Mutating a minibinder against a VapC family toxin

Target, a type II toxin-antitoxin system VapC family toxin from Nakamurella aerolata: MVYLIGGAHPNRQRSQIVLDELVLADTPLATDAEVFQEILHRYGAIDRPDAVQPAFATLEGLVDEVFPIGMTEVRAAKNMMVEGRRVGARAALHVASMRTNDVHRIFTFDRGFDRFLDLDRIA

Starting minibinder, 76 residues: MSEEERRKQKAKVFAVYLKNLLRHKLGISKEEAKEILAEYVESVEIDEDGKPKVRFKKDADKDVEKYIKELAEELQ

Here is the predicted structure of the unmutated complex.
């Protein structure tokens, strides 16, 4: 199972090519509810609420699983940030969710995930 | 890759997105979603404007057809 972070980005052709290959290979894909909150925040910030529905539908159509974010994940993310490893809040939440759900492979161009030795970054 | 091959690949990817969206909306299994699409959908194609189009079987239930068309529109 491969974890996805970040929402659909219409102008990122390389990301789309890799995602299409994963989909056509029938690779199990997962994400979490924090990615959907990121979509809400992004399009709210640029005053494009009309873009939220197609972004939700695209991501829901892309993934096999959407994991919830609860206080278990939030507390784990807090501990990561408090321990002084310069981990951003969103990255910490995604890592916490991956660990809760025993997912170890992640597709991202964010090299910041390389610091987590229990993860395998695909890019 | 030819333009026809690219359109066929896009159609296959769209069909997967449609299946997963149907699965999540109805809370059903992957296999159940695949069976529903196989029962009602003739094909998924990319039209001349580059937009996905869902062709339905002649005897498709019109309420089911309408619902699947609405899901396909959400992906656009």
């Amino acid at each position: 199972m491969v974890y996805l972070i970040g929402g659909a980005h219409p102008n990122r052709q390389r990301s789309q090519i890799v995602l299409d290959e994963l989909v056509l290979a029938d690779t199990p894909l997962a994400t979490d509810a924090e990615v959907f909150q990121e979509i809400l925040h992004r399009y709210g910030a640029i005053d494009r609420p009309d873009a939220v529905q197609p972004a939700f539908a695209t991501l829901e159509g892309l993934v096999d699983e959407v994991f919830p974010i609860g206080m278990t994940e939030v507390r784990a993310a807090k501990n990561m940030m408090v321990e002084g490893r310069r981990v951003g809040a969103r990255a910490a939440l995604h890592v916490a969710s991956m660990r809760t759900n025993d997912v170890h492979r992640i597709f991202t161009f964010d090299r910041g995930f390389d610091r987590f030795l229990d993860l395998d970054r695909i890019a | 890759m030819s333009e026809e091959e690219r359109r066929k690949q896009k159609a296959k990817v769209f069909a997967v997105y449609l299946k997963n969206l149907l699965r999540h909306k109805l809370g059903i299994s992957k296999e159940e979603a695949k069976e529903i699409l196989a029962e009602y959908v003739e094909s998924v194609e990319i039209d001349e404007d580059g937009k996905p189009k869902v062709r339905f079987k002649k005897d498709a239930d019109k309420d089911v057809e309408k619902y699947i068309k609405e899901l396909a529109e959400e992906l656009q």

The site on the target combined two helical stretches, one bearing D20, V23 and L24 and the other running from Q53 to L62. Backbone groups were accessible from E60 through D64, and D26, D64 and E65 formed an acidic rim. The binder lay against this surface mainly through its first helix.

All structures and effects on binding here were computed, and none was measured in an experiment. Each design was made from, and compared with, the best one up to that point, called the parent. Mutations were always in the binder.

The first design changed L to K at position 21 in helix 1, where the leucine rested against target A57. It came out behind in the prediction, and the binder could no longer be placed reliably. Putting a charge beside a small nonpolar side chain probably carried a desolvation cost, so the starting sequence stayed the parent.

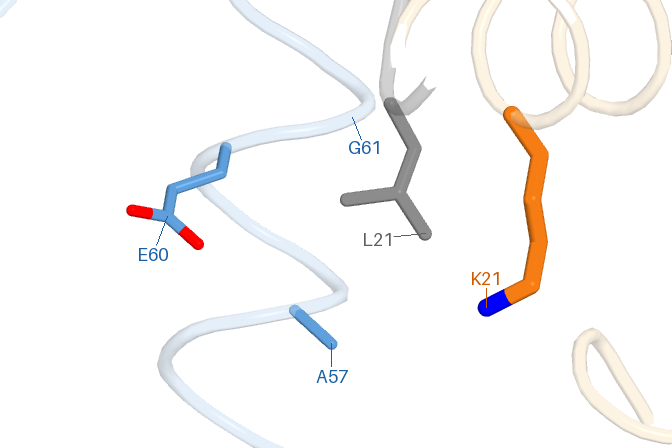
L to K at position 21, with the old side chain in gray, the new one in orange and target A57, E60 and G61 in blue. Dashes in these pictures mark polar contacts in a single prediction; the text goes by what most predictions agree on, which may be fewer bonds.

Next came N to Y at position 20, also in helix 1. The asparagine sat against target G61 and hydrogen bonded to its backbone. This mutation was predicted to be damaging, and it left the binding mode uncertain. A tyrosine ring likely needed more room than was available so close to the target's main chain.

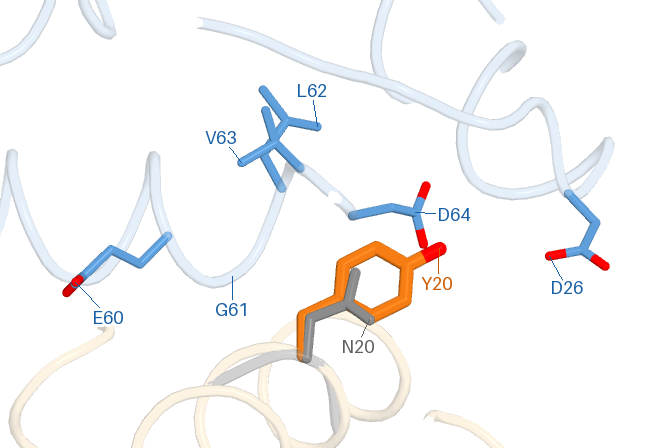
N to Y at position 20, overlaid on the parent's pose near target G61, L62 and V63.

Another design paired N to D at position 20, the contact with target G61, with E to W at position 74, a helix 3 residue that only grazed target Q53, P54 and A57. The pair was expected to hurt. No dependable complex emerged. Aspartate lacks asparagine's hydrogen bond donor, a plausible handicap opposite backbone carbonyls, but the tryptophan may have contributed too.

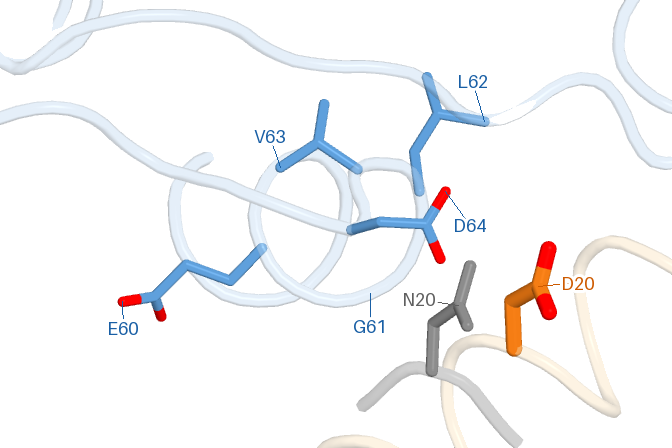
N to D at position 20, beside target E60 through D64.

V to S at position 13 was combined with Y to R at position 17. On helix 1, the valine touched target D20, V23 and L24, while the tyrosine covered target V23, T58, G61 and L62. The prediction put this design behind the parent, with no clear docking arrangement. Together the mutations probably stripped away too much nonpolar surface.

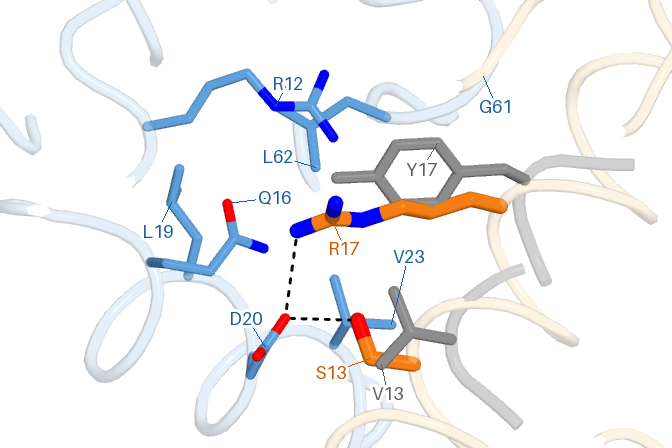
V to S at position 13 and Y to R at position 17, with target D20, V23, G61 and L62.

Y to E at position 17 replaced the same ring, this time alongside K to E at position 30, a helix 2 lysine that formed a salt bridge with target D64. The combination was predicted to be damaging, and the binder's position became doubtful. Either new carboxylate could have been repelled by this acidic site, and losing the ring may have added to the cost.

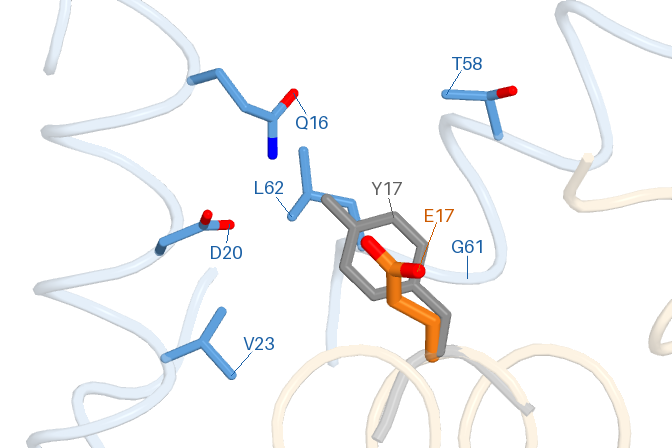
Y to E at position 17, among target V23, T58, G61 and L62.

Near the start of helix 1, Q to F at position 9 altered a residue that leaned on target L24. It was predicted to be tolerated, about level with the parent, and was not carried forward. The phenylalanine reached target D20 as well as L24, but a ring beside a carboxylate at the edge of the site presumably offered little.

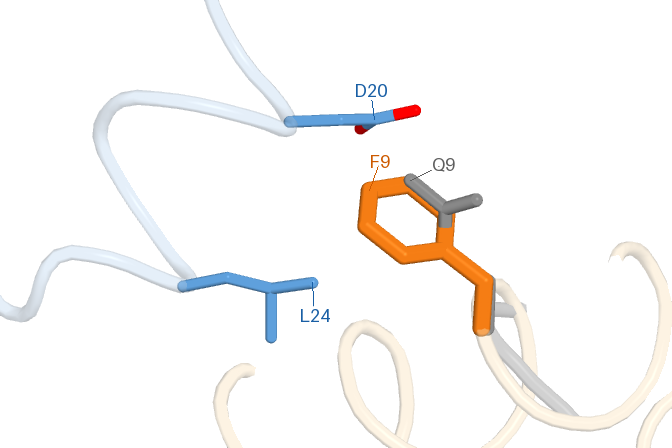
Q to F at position 9, next to target D20 and L24.

L to M at position 21 exchanged the leucine against target A57 for another hydrophobic residue. The mutation was expected to hurt, and the complex was no longer well defined. Since methionine is uncharged, the position seemed sensitive to shape or flexibility as well, perhaps through the binder's own packing. The contacts did not settle this.

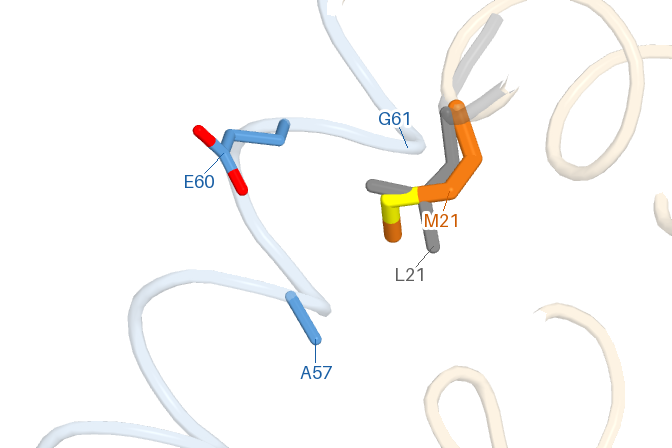
L to M at position 21, facing target A57, E60 and G61.

With K to R at position 30, the lysine paired with target D64 gave way to a longer cation. The prediction was essentially unchanged, and the parent kept its lysine. Arginine formed a salt bridge with target D26 instead, apparently trading one acidic partner for an equivalent one.

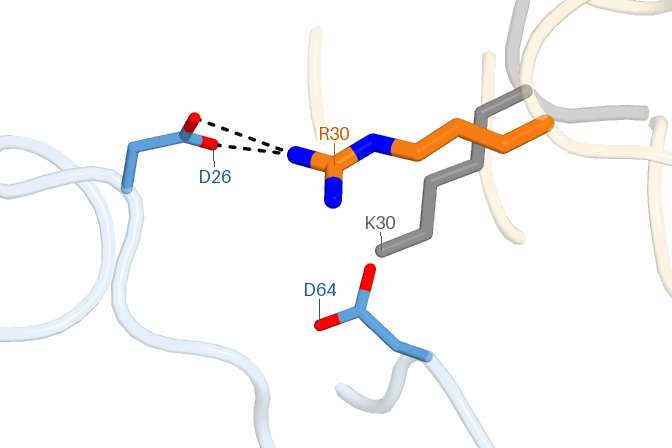
K to R at position 30, with target D26 and D64.

The following design joined Y to R at position 17 with L to V at position 21. The tyrosine had contacted target V23, T58, G61 and L62, and the leucine target A57. It came out behind in the prediction and lacked a trustworthy placement. Lost aromatic packing and valine's poorer fit in helices were both possible causes, and they could not be separated.

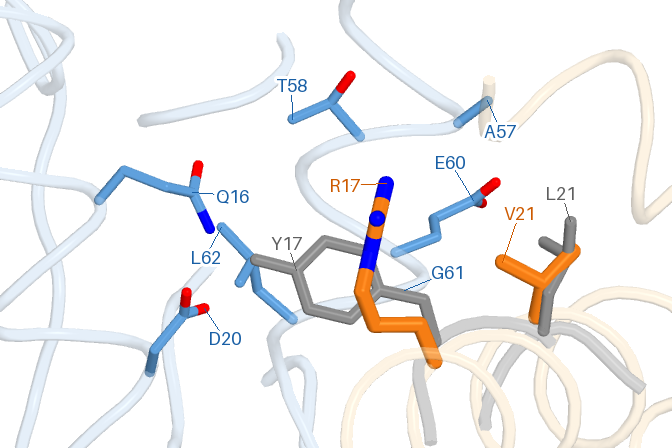
Y to R at position 17 and L to V at position 21, near target A57, T58, G61 and L62.

V to W at position 16 enlarged a helix 1 residue that touched target V23. This was predicted to be advantageous, and the design became the parent. The tryptophan retained target V23, extended to D26, L29 and D64, and hydrogen bonded to the backbone of L62. Binder N20 also gained a hydrogen bond to the backbone of target V63. The indole probably filled space that valine could not reach, with its NH fixing its orientation.

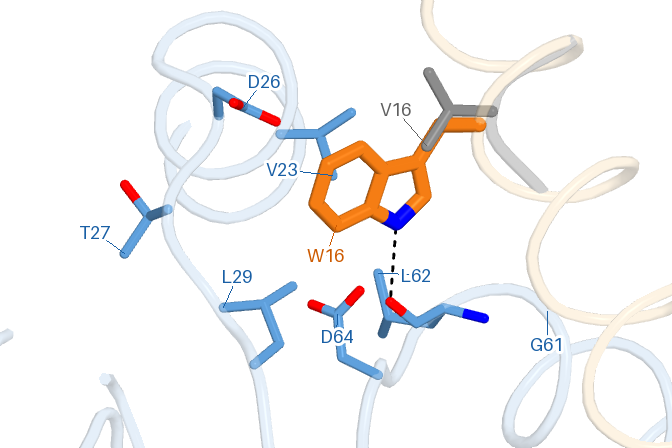
V to W at position 16, with target V23, D26, L29, L62 and D64.

On that background came Y to V at position 17, where the ring now lay across target T58, G61 and L62. The prediction placed it behind the parent, without a convincing bound arrangement. Being hydrophobic was apparently insufficient here, as valine was likely too short to span the same surface.

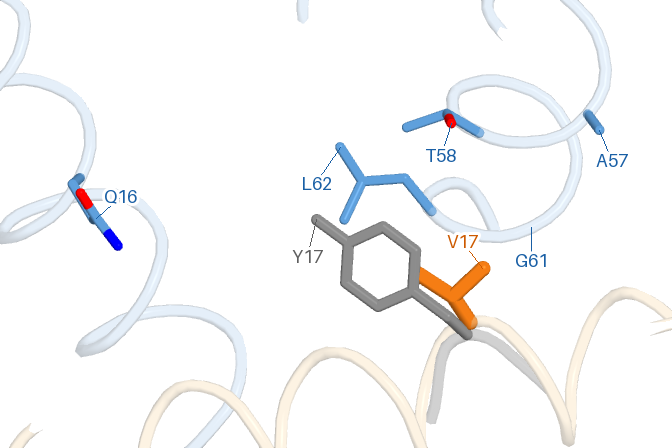
Y to V at position 17, opposite target T58, G61 and L62.

N to W at position 20 replaced the amide that hydrogen bonded to the backbone of target G61 and V63. It was predicted to be severely damaging, and no reliable fit was found. As with tyrosine, a bulky ring probably crowded the main chain and could not reproduce the amide's bonds.

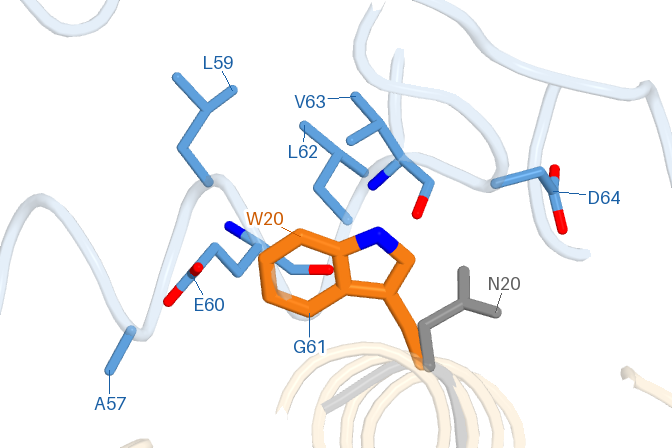
N to W at position 20, superimposed on the parent's pose beside target E60 through D64.

Q to R at position 9 arrived together with E to A at position 74. In the parent, the glutamine touched target L24 and the glutamate hydrogen bonded to target Q53. The design came out ahead in the prediction, and both mutations were carried forward. The arginine still rested on target L24, while the alanine only brushed target P54 and A57, so the contacts did not explain the gain. A more positive net charge may have suited the acidic site, but neither mutation was tested alone.

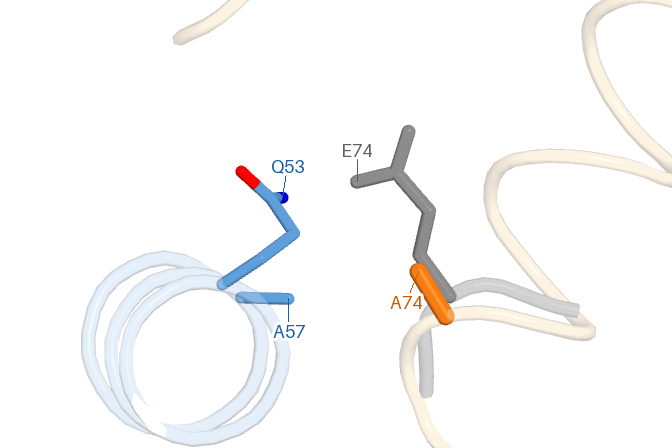
E to A at position 74, near target Q53 and A57.

V to T at position 13 swapped a methyl for a hydroxyl in the side chain nestled among target D20, V23 and L24. This was expected to hurt badly, and the docking became unreliable. The two residues are nearly the same shape, so the likely cost was burying a polar group against the target's nonpolar V23 and L24.

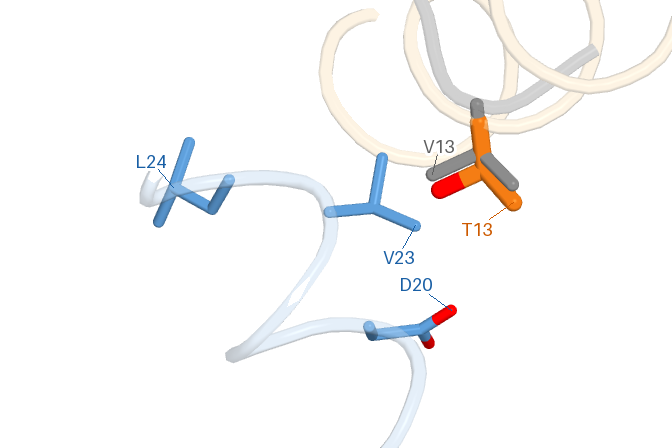
V to T at position 13, against target D20, V23 and L24.

Further along helix 1, R to K at position 23 changed a residue that hydrogen bonded to the backbone of target D64 and formed a salt bridge with target E65. It came out far ahead in the prediction and became the parent. Lysine kept both interactions, and the differences appeared around it. Binder K19 gained a salt bridge with target D64, and binder N20 added a hydrogen bond to the backbone of target L62 and contact with V63, while binder L21 eased away from target A57. The slimmer cation may have let the helix settle closer to the target's loop.

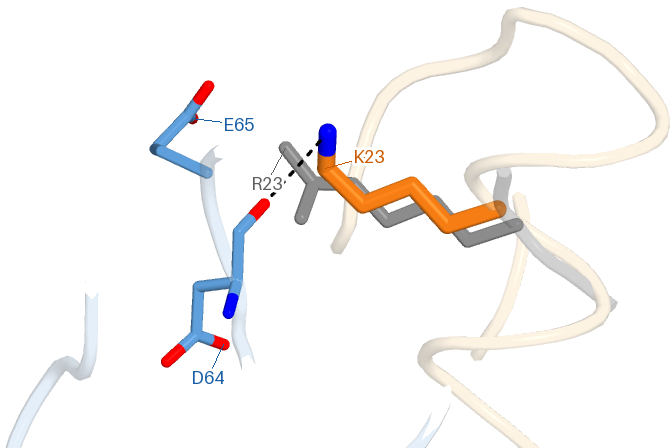
R to K at position 23, with target D64 and E65.

Next door, H to R at position 24 replaced a histidine that lay against target E60 and hydrogen bonded to the backbone of E60 and V63. The mutation was predicted to be highly damaging, leaving the binder's orientation unresolved. Despite the acids nearby, a long, flexible cation probably could not match the compact ring's hydrogen bond geometry.

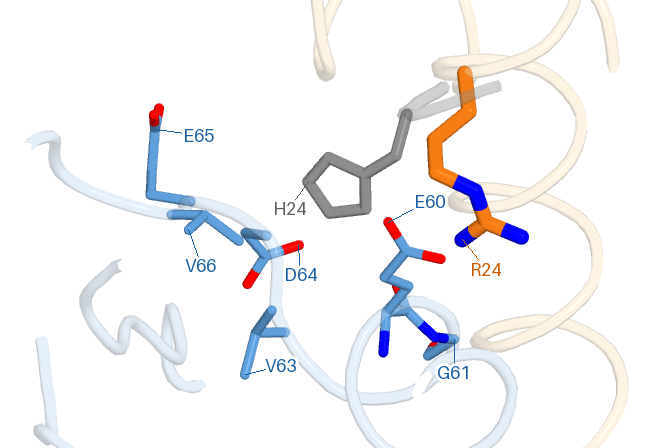
H to R at position 24, near target E60, V63, D64 and E65.

V to A at position 13 was then coupled with N to E at position 20. The valine contacted target D20, V23 and L24, and the asparagine now bonded to the backbone of target G61, L62 and V63. This design fell far behind in the prediction and gave no credible complex. Alanine may have left a gap, and glutamate may have pushed a charge against backbone carbonyls, though their shares of the loss were unknown.

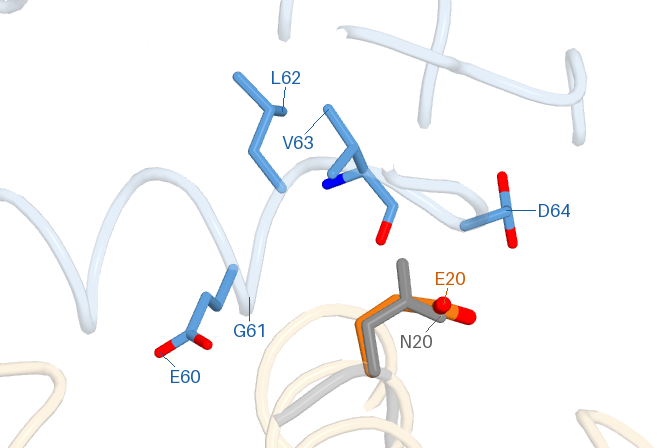
N to E at position 20, laid over the parent's pose by target G61, L62 and V63.

L to F at position 21 enlarged a residue that by now only skimmed target A57, E60 and G61. It was expected to hurt, and the leucine was retained. The phenylalanine did press against target A57 and E60, but binder K23 lost its salt bridge with target E65. The extra bulk may have nudged the helix out of place, consistent with a preference for leucine's shape.

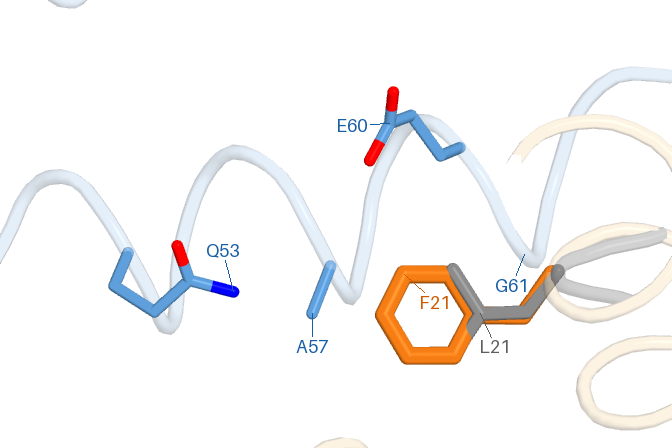
L to F at position 21, beside target A57, E60 and G61.

The best design overall, far ahead of the start in the prediction and with a confidently modelled interface, carried Q to R at position 9, V to W at position 16, R to K at position 23 and E to A at position 74.

Its sequence: MSEEERRKRKAKVFAWYLKNLLKHKLGISKEEAKEILAEYVESVEIDEDGKPKVRFKKDADKDVEKYIKELAEALQ

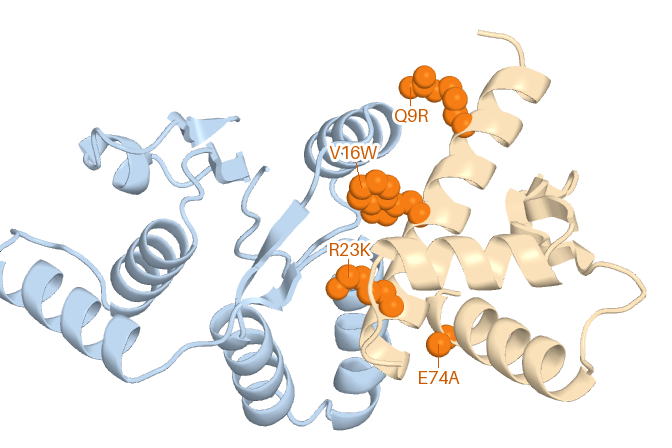
The final complex, with the target in pale blue, the binder in pale orange and side chains that differ from the start as orange spheres.

Against this target, the predictions favored a helix that combined nonpolar packing with close recognition of the backbone. The packing called for a compact, fully nonpolar V13 against target V23 and L24, a large W16 reaching target L29 and bonding to the backbone of L62, and an aromatic Y17 over target T58, G61 and L62. Backbone recognition rested on binder N20 and H24, compact hydrogen bonding side chains facing target E60 through V63.

Around that core, the predictions favored cations matched to the target's acids. In the best design, binder R9 paired with target E21, binder K19 and K30 with target D64, and binder K23, much preferred to arginine, with target E65. They disfavored a hydroxyl at position 13, loss of the ring at 17, bulky aromatics at 20, arginine at 24 and every replacement tried for leucine at 21. New acidic residues at the interface also looked unfavorable, although those were only seen in combination with other mutations.